# Changes at the interface of a VHH and a Xenorhabdus zinc-finger-containing protein

The target was a zinc-finger-containing protein from Xenorhabdus, and the binder was a nanobody, a single antibody domain that reaches its target mainly through three loops, CDR1 to CDR3. The site posed a mixed chemical problem. Several arginines lay close to two glutamates, so a charged side chain could find a partner or a repulsion within a short distance, while a leucine, a tryptophan and a phenylalanine offered greasy surface nearby. A binder had to satisfy both kinds of chemistry at once.

No binder described here was made or tested; the structures and the effects on binding are all computed predictions. Residues are numbered sequentially along each chain shown, not by an antibody numbering scheme.

Target sequence: DIPMGSLADKKTRQARVSAHRYFDDVVRSRNLERTEAYQWLARQLDISFNTCHFGWFDTDMCKKAESICRRFK

Starting binder sequence: QVQLVESGGGLVQAGGSLRLSCAASRRTDDLAAVAWFRQAPGKEREFVAKIRIYSDKTTYGDSVKGRFTISRDKGKNTVYLQMDSLKPEDTAVYYCAANTFVPRTTNADDYQYWGQGTQVTVSS

Computed backbone of the complex, before any changes:
Amino acid sequence: DIPMGSLADKKTRQARVSAHRYFDDVVRSRNLERTEAYQWLARQLDISFNTCHFGWFDTDMCKKAESICRRFK
Amino acid sequence: QVQLVESGGGLVQAGGSLRLSCAASRRTDDLAAVAWFRQAPGKEREFVAKIRIYSDKTTYGDSVKGRFTISRDKGKNTVYLQMDSLKPEDTAVYYCAANTFVPRTTNADDYQYWGQGTQVTVSS
């Protein structure tokens, strides 16, 4: 009895948390400043720094970001 | 493994300029920091300059601040050191160094990869 929008929001939120966790691992392992790490990630995703924000990523972008961070760490 | 190769060293008169290049064997995007160090005979390695690859933020040693500029070509595997207003005191072997992480200090011992060095000689 869960609305489709509510289910999609949960899946997206879960994807964001997962991607952010791997991103945090890159920040720590590479001793990066947070802004610097977002500049790196934006370049990897081929998007502008100003739009590189996990809260704005859909599920597919989150999966792409996670894959990049996992490989890079 | 990352291999670093310096070039551009040579003999130059005081007041002159040189540009050093550091070519990396793989994309600089895999490196978080690249730095230049120098060593004169009988002295310890001295930090010269560092560039943080992902932000392009730069840091300079006090003795070269205002005279040297570290830079890189985006999308290329090359970092540069532009040396202006050279002094005899700048005479040294210049080394390129790099890490996959940003070193916490300017200590040479914190760097993972090193080039073979290129000689810079500044005559009076």
């Amino acid at each position: 009895d869960i609305p489709m929008g509510s289910l999609a929001d949960k899946k997206t939120r879960q994807a964001r948390v997962s991607a952010h966790r791997y991103f945090d691992d890159v920040v720590r392992s590479r001793n990066l400043e947070r802004t610097e790490a977002y500049q790196w990630l934006a370049r990897q995703l081929d998007i502008s720094f100003n739009t590189c924000h996990f809260g704005w990523f859909d599920t597919d972008m989150c999966k792409k970001a996670e894959s990049i961070c996992r490989r890079f760490k | 493994q990352v291999q670093l190769v310096e070039s551009g060293g040579g003999l130059v008169q005081a007041g002159g300029s040189l540009r050093l290049s550091c070519a990396a064997s793989r994309r600089t995007d895999d490196l978080a920091a690249v730095a230049w160090f120098r060593q004169a005979p009988g002295k310890e390695r001295e930090f010269v300059a560092k560039i943080r690859i992902y932000s392009d933020k730069t840091t300079y040693g006090d003795s070269v601040k205002g005279r040297f500029t570290i830079s890189r070509d985006k999308g290329k595997n090359t970092v540069y050191l532009q040396m202006d207003s050279l002094k005899p005191e700048d005479t040294a072997v210049y080394y390129c160094a790099a890490n996959t992480f940003v070193p916490r200090t300017t200590n040479a011992d914190d760097y993972q990869y090193w080039g073979q060095g290129t000689q810079v000689t500044v005559s009076s």

On the target, the site comprised Arg28, Ser29, Arg30, Glu36, Gln39, Trp40, Arg43, Gln44 and Phe72 in helices, with Asn31, Leu32 and Glu33 in a loop. Each trial below was compared with the running best, which at first was the starting binder.

## Trial 1: F101R

Phe101, in the binder's CDR3, packed against the target's Arg30. The edit replaced its aromatic ring with a long, positively charged side chain.

With F101R, the overall complex was predicted to be more tightly bound, and the edit was carried forward. The new Arg101 side chain hydrogen-bonded to the backbone of the target's Ser29 and still packed against Arg30, while the binder's Arg52 gained contact with Glu36. The added polar contact probably helped, despite the like charge of Arg30.

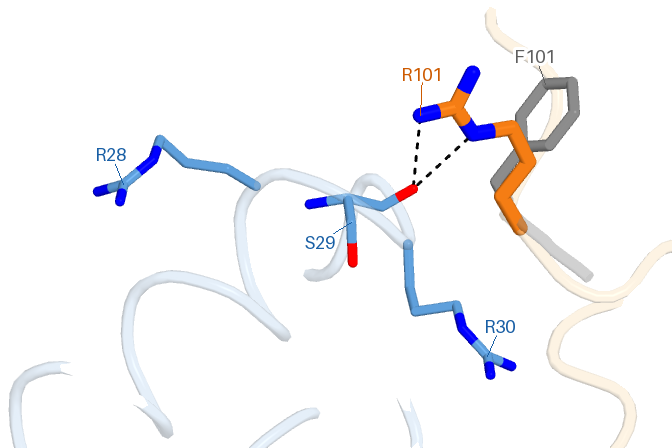
Close-up of F101R, with the old side chain in gray, the new one in orange and the target's Arg28, Ser29 and Arg30 in blue. Only one of the repeated predictions is pictured each time, with dashes for its possible hydrogen bonds; the text goes by what most predictions agree on, which may be fewer bonds.

## Trial 2: V102K

Val102, the next CDR3 residue, shared backbone hydrogen bonds with the target's Arg30, made another from its backbone to Asn31, and packed against Asn31. The edit put a charged lysine in place of this small, nonpolar side chain.

V102K likely made the binder, relative to the running best, a much looser one, and it was not kept. The model did not settle on a reliable placement for the altered complex, so its contacts cannot explain the result. A positive charge beside Arg30 is one plausible cause.

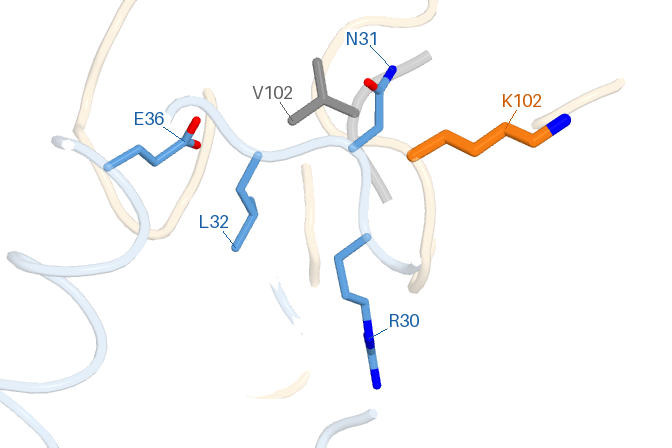
Close-up of V102K with the target's Arg30, Asn31, Leu32 and Glu36.

## Trial 3: D30I

Asp30, in CDR1, made only marginal contact with the target's Arg30 and Phe72 in the running best. The edit exchanged its negative charge for a branched, nonpolar side chain.

For D30I, binding to the target was predicted to be higher, and isoleucine joined the running best. Its backbone hydrogen-bonded to the target's Arg30, a contact that does not depend directly on the side chain. The contacts therefore explain the gain only partly; a nonpolar group may simply have suited the neighborhood of Phe72 better than a charged one.

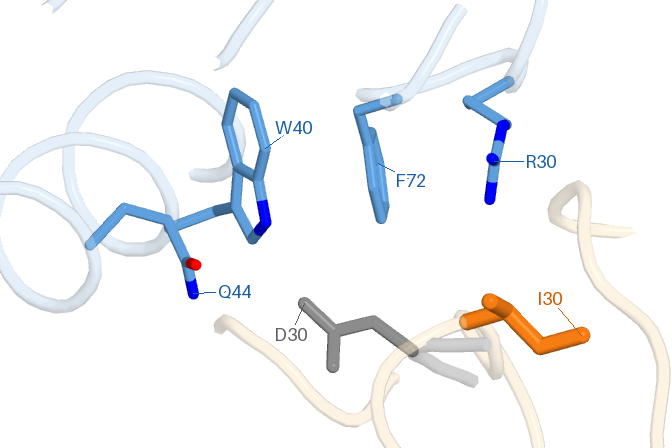
Close-up of D30I with the target's Arg30, Trp40, Gln44 and Phe72.

## Trial 4: T100E

Thr100, in CDR3, made a hydrogen bond from its backbone to the target's Arg30. The edit introduced a longer, negatively charged side chain next to that arginine.

With T100E, the overall complex was predicted to be about as tightly bound as before, and threonine stayed in the running best. Glu100 kept the backbone hydrogen bond, but no salt bridge to Arg30 appeared. The unchanged contact fits the unchanged prediction: opposite charges in the same area did not guarantee a pairing.

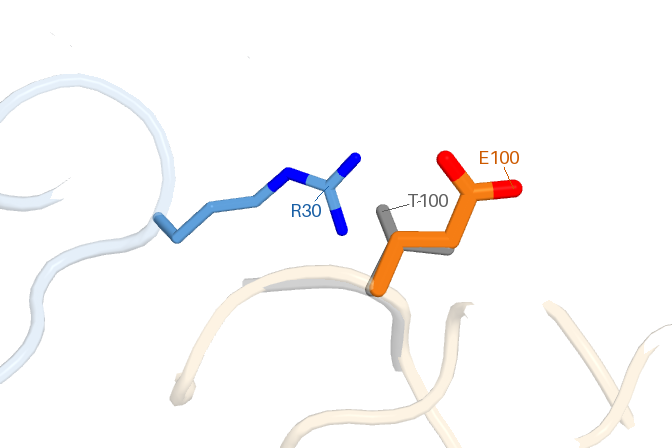
Close-up of T100E with the target's Arg30.

## Trial 5: A32L

Ala32, in CDR1, only just reached the target's Leu32. The edit enlarged this small nonpolar side chain to leucine.

A32L likely made the binder, relative to the running best, a tighter one, and the edit was carried forward. The binder's new Leu32 packed against the target's Arg30, Leu32 and Phe72. Nearby, the binder's Ile30 now packed against Phe72 but lost its backbone hydrogen bond to Arg30, and Tyr54 exchanged contact with the target's Leu32 for contact with Gln39 and Arg43. The larger nonpolar surface was probably the main advantage.

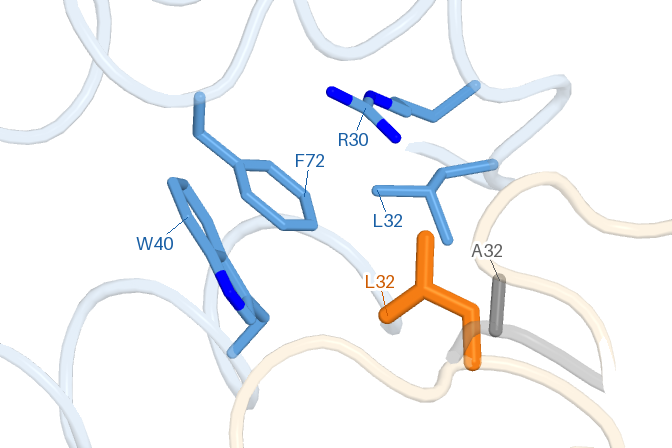
Close-up of A32L with the target's Arg30, Leu32, Trp40 and Phe72.

## Trial 6: I53L

Ile53, in CDR2, had no steady contact with the target. The edit swapped it for leucine, a nonpolar side chain of the same size but different shape.

For I53L, binding to the target was predicted to hold about steady, and isoleucine was retained. Leu53 came only marginally near the target's Arg43. With so little contact before or after, a small effect is unsurprising.

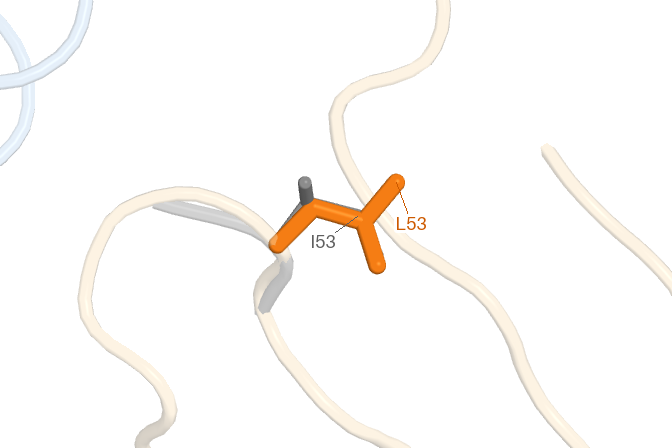
Close-up of I53L, where no target residue is close enough to be drawn.

## Trial 7: R52Y

Arg52, in CDR2, formed a salt bridge with the target's Glu36, packed against Glu33, and hydrogen-bonded through its side chain to the backbone of Asn31. The edit replaced the positive charge with an aromatic, polar-tipped side chain.

With R52Y, the overall complex was predicted to be much more loosely bound, and Arg52 stayed. Tyr52 held no steady contact with the target. New backbone hydrogen bonds from Ile30 to Arg30 and from Ile53 to Arg43 did not make up for this. The loss of positive charge facing two glutamates is the likeliest reason.

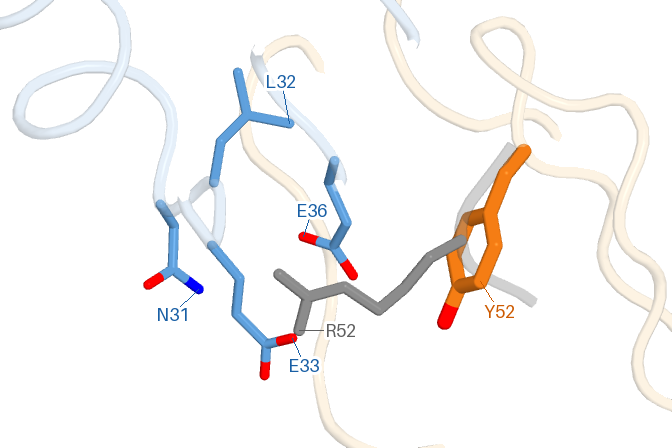
Close-up of R52Y with the target's Asn31, Leu32, Glu33 and Glu36.

## Trial 8: R104K

Arg104, in CDR3, hydrogen-bonded to the target's Asn31 and packed against it. The edit kept the positive charge but changed the group that carried it.

R104K likely made the binder, relative to the running best, neither clearly tighter nor looser, and arginine was retained. Lys104 still packed against Asn31, though without the hydrogen bond. The shared length and charge of the two side chains may account for the similar predictions.

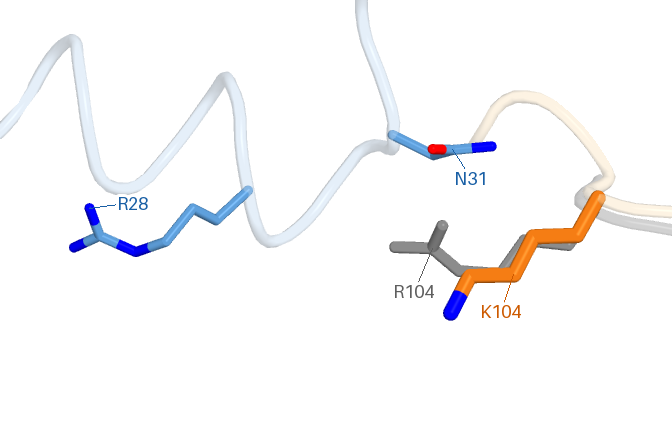
Close-up of R104K with the target's Arg28 and Asn31.

## Trial 9: Y54R

Tyr54, in CDR2, packed against the target's Gln39, Trp40 and Arg43 and hydrogen-bonded to Gln44. The edit replaced its aromatic ring with a flexible, positively charged side chain.

For Y54R, binding to the target was predicted to be much lower, and tyrosine remained. Arg54 touched Glu36 and Trp40 but lost the contacts with both glutamines and brought its charge close to that of Arg43. That repulsion, together with the loss of the aromatic ring, probably outweighed any benefit from the nearby glutamate.

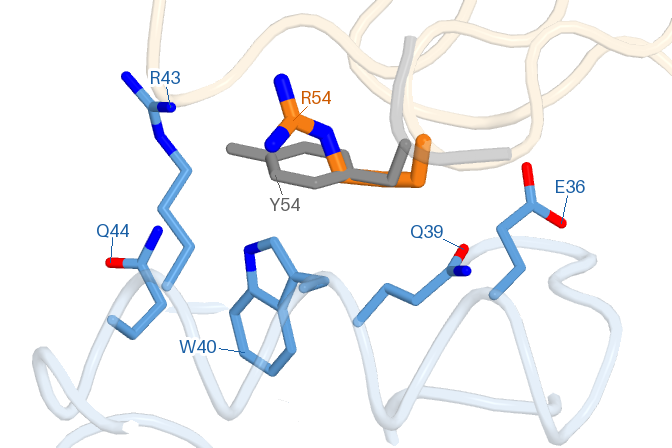
Close-up of Y54R with the target's Glu36, Gln39, Trp40, Arg43 and Gln44.

## Trial 10: R52N

This edit returned to Arg52, with its salt bridge to the target's Glu36, its packing on Glu33 and its hydrogen bond to the backbone of Asn31. Asparagine is polar, but shorter and uncharged.

With R52N, the overall complex was predicted to be much more loosely bound, so arginine stayed in place. Asn52 made no steady contact with the target, and the neighboring contacts shifted as they had with tyrosine. Polarity alone evidently did not replace the reach and charge of arginine in the model.

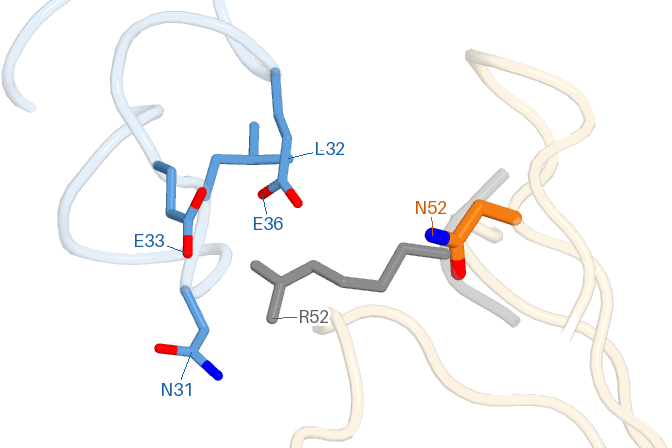
Close-up of R52N with the target's Asn31, Leu32, Glu33 and Glu36.

## Trial 11: S55Q

Ser55, in CDR2, packed against the target's Glu36. The edit supplied a longer, uncharged side chain with an amide at its end.

S55Q likely made the binder, relative to the running best, a looser one, and serine was kept. Gln55 retained contact with Glu36 and added a hydrogen bond to Glu33. Elsewhere, however, Arg52 lost its hydrogen bond to the backbone of Asn31, Lys57 its packing on Glu33, and Arg101 its packing on Ser29. The bulkier side chain may have disturbed neighbors that mattered more than the bond it gained.

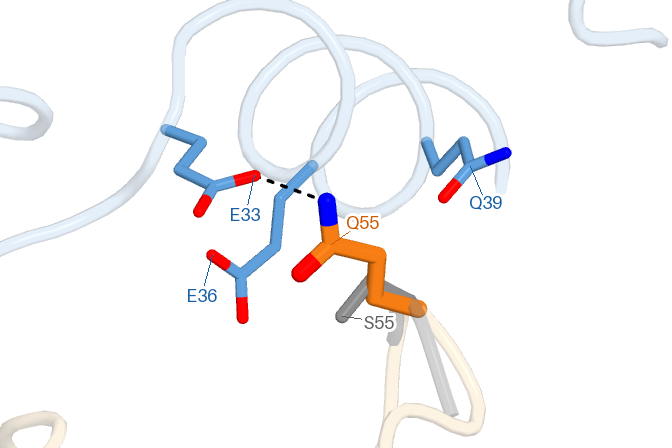
Close-up of S55Q with the target's Glu33, Glu36 and Gln39.

## Trial 12: R104Y

Arg104 again started with a hydrogen bond to the target's Asn31 and packing against the same residue. The edit substituted an uncharged aromatic side chain.

For R104Y, binding to the target was predicted to be lower, and arginine was retained. Tyr104 still packed against Asn31 but did not hydrogen-bond to it. Thr100 also lost its hydrogen bond to Arg30, and Arg101 came close to that like-charged residue. Loss of the positive charge may have contributed, although the shifts elsewhere blur the cause.

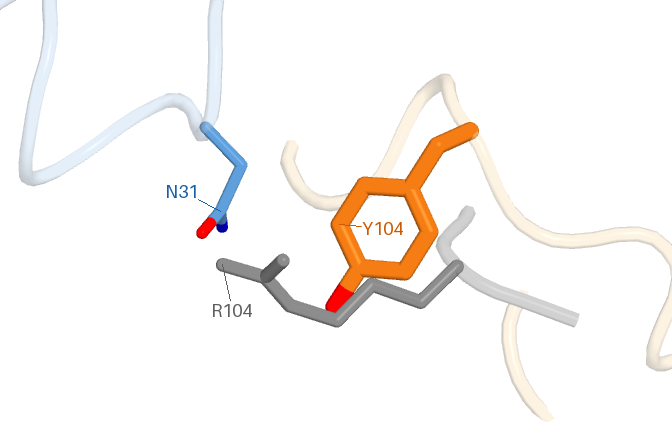
Close-up of R104Y with the target's Asn31, the old binder laid onto the new pose.

## Trial 13: T100W

In the running best, Thr100 hydrogen-bonded to the target's Arg30 through both its backbone and its side chain. The edit replaced it with a large aromatic side chain.

With T100W, the overall complex was predicted to be much more loosely bound, and threonine stayed. Trp100 preserved only the backbone hydrogen bond. The binder's Ile30 lost its packing on Phe72, its Leu32 lost contact with the target's Leu32, and Arg52 lost its hydrogen bond to the backbone of Asn31. The bulk of tryptophan probably displaced these neighbors.

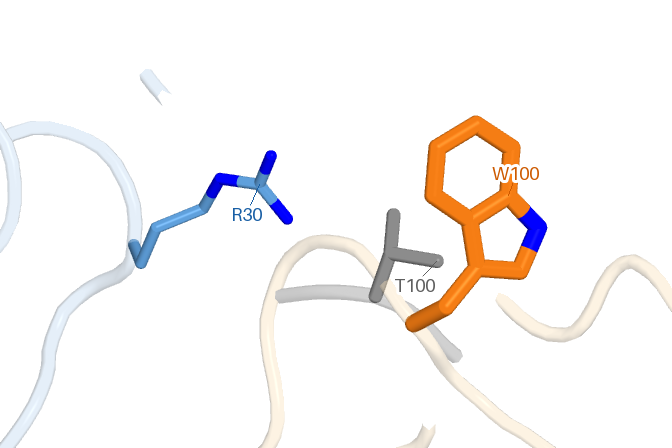
Close-up of T100W with the target's Arg30.

## Trial 14: R52S

Arg52 was edited once more, its contacts with the target's Asn31, Glu33 and Glu36 still in place beforehand. Serine is small and uncharged.

R52S likely made the binder, relative to the running best, a much looser one, and arginine remained. Ser52 barely reached Glu36, and Ile30 no longer packed against Phe72. As with tyrosine and asparagine, the missing positive charge offers the simplest explanation.

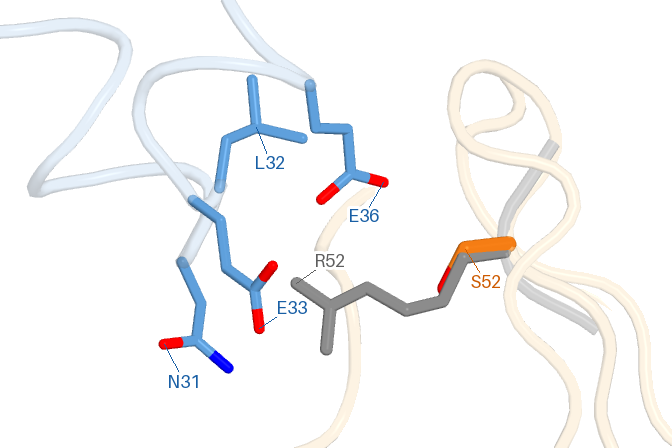
Close-up of R52S with the target's Asn31, Leu32, Glu33 and Glu36.

## Trial 15: R101F

Arg101 hydrogen-bonded through its side chain to the backbone of the target's Ser29 and packed against Ser29, Arg30 and Asn31. The edit restored the phenylalanine of the starting binder, now alongside Ile30 and Leu32.

For R101F, binding to the target was predicted to be lower, and arginine was kept. Phe101 packed only against Arg30, while Arg52 gained contact with Glu36. This agrees with the first trial: the polar reach of arginine probably served this position better than an aromatic ring.

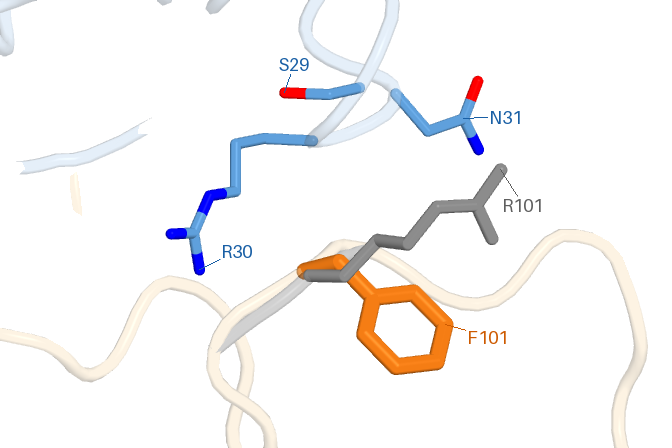
Close-up of R101F with the target's Ser29, Arg30 and Asn31.

## Trial 16: R104N

Arg104 still held its hydrogen bond and packing against the target's Asn31. The edit shortened the side chain and removed its charge.

With R104N, the overall complex was predicted to be much more loosely bound, and arginine stayed. Asn104 scarcely met Asn31, and Arg52 lost both its packing on Glu33 and its hydrogen bond to the backbone of Asn31. New packing by Val102 on Arg30 and by Pro103 on Leu32 did not compensate. The shorter side chain probably could not maintain the original contact.

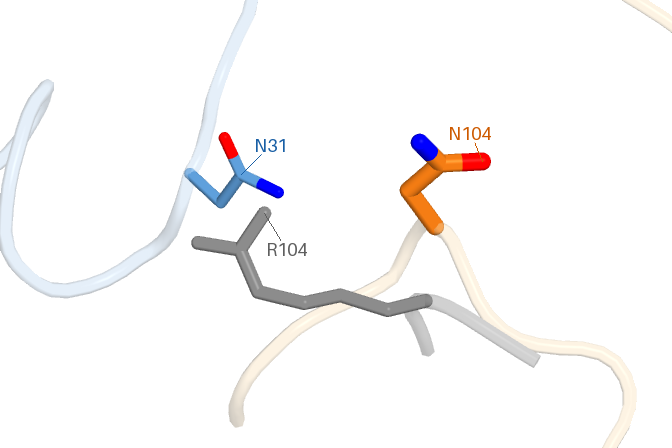
Close-up of R104N with the target's Asn31, the old binder laid onto the new pose.

## The final design

The overall best design carried F101R, D30I and A32L. Its binding was predicted to be much stronger than that of the starting binder, and its modelled interface was placed with confidence.

Final binder sequence: QVQLVESGGGLVQAGGSLRLSCAASRRTDILLAVAWFRQAPGKEREFVAKIRIYSDKTTYGDSVKGRFTISRDKGKNTVYLQMDSLKPEDTAVYYCAANTRVPRTTNADDYQYWGQGTQVTVSS

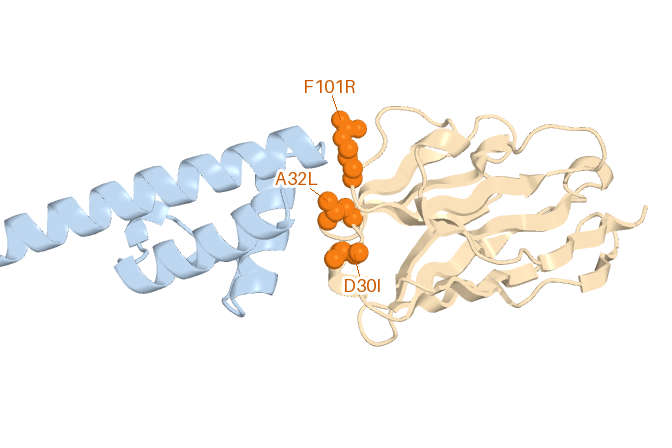
The whole final complex, with the target in pale blue, the binder in pale orange and the side chains that differ from the start as orange spheres.

## What this target wants from a binder

The predictions favor a binder that meets the target's glutamates with positive charge and its greasy patch with nonpolar side chains. Position 52 gave the clearest lesson: arginine spanned Glu33, Glu36 and the backbone of Asn31, and none of its three uncharged replacements was predicted to hold the complex as well. Lys57, which was not varied, also paired with Glu33.

Near the target's Leu32 and Phe72, nonpolar side chains were favored at binder positions 30 and 32, with the larger leucine preferred over alanine at the latter. Tyrosine suited position 54, among Gln39, Trp40, Arg43 and Gln44; the one alternative tried there added positive charge beside Arg43 and was predicted to be much worse.

In CDR3, arginine was preferred to phenylalanine at position 101 in both directions of the exchange. Position 104 favored a long, positively charged side chain, with arginine and lysine about equal and tyrosine and asparagine worse. Threonine or glutamate was tolerated at position 100, though glutamate was tried before Leu32 was in place; bulky tryptophan was not. Valine at position 102 is best left alone, on the evidence of a single lysine edit whose failure the contacts could not explain.

The main things to avoid are losing the charge at position 52, adding positive charge near Arg43, and placing bulk where it may disturb productive neighbors, as glutamine at position 55 seemed to do. These remain computed preferences, and only experiment could show whether they hold.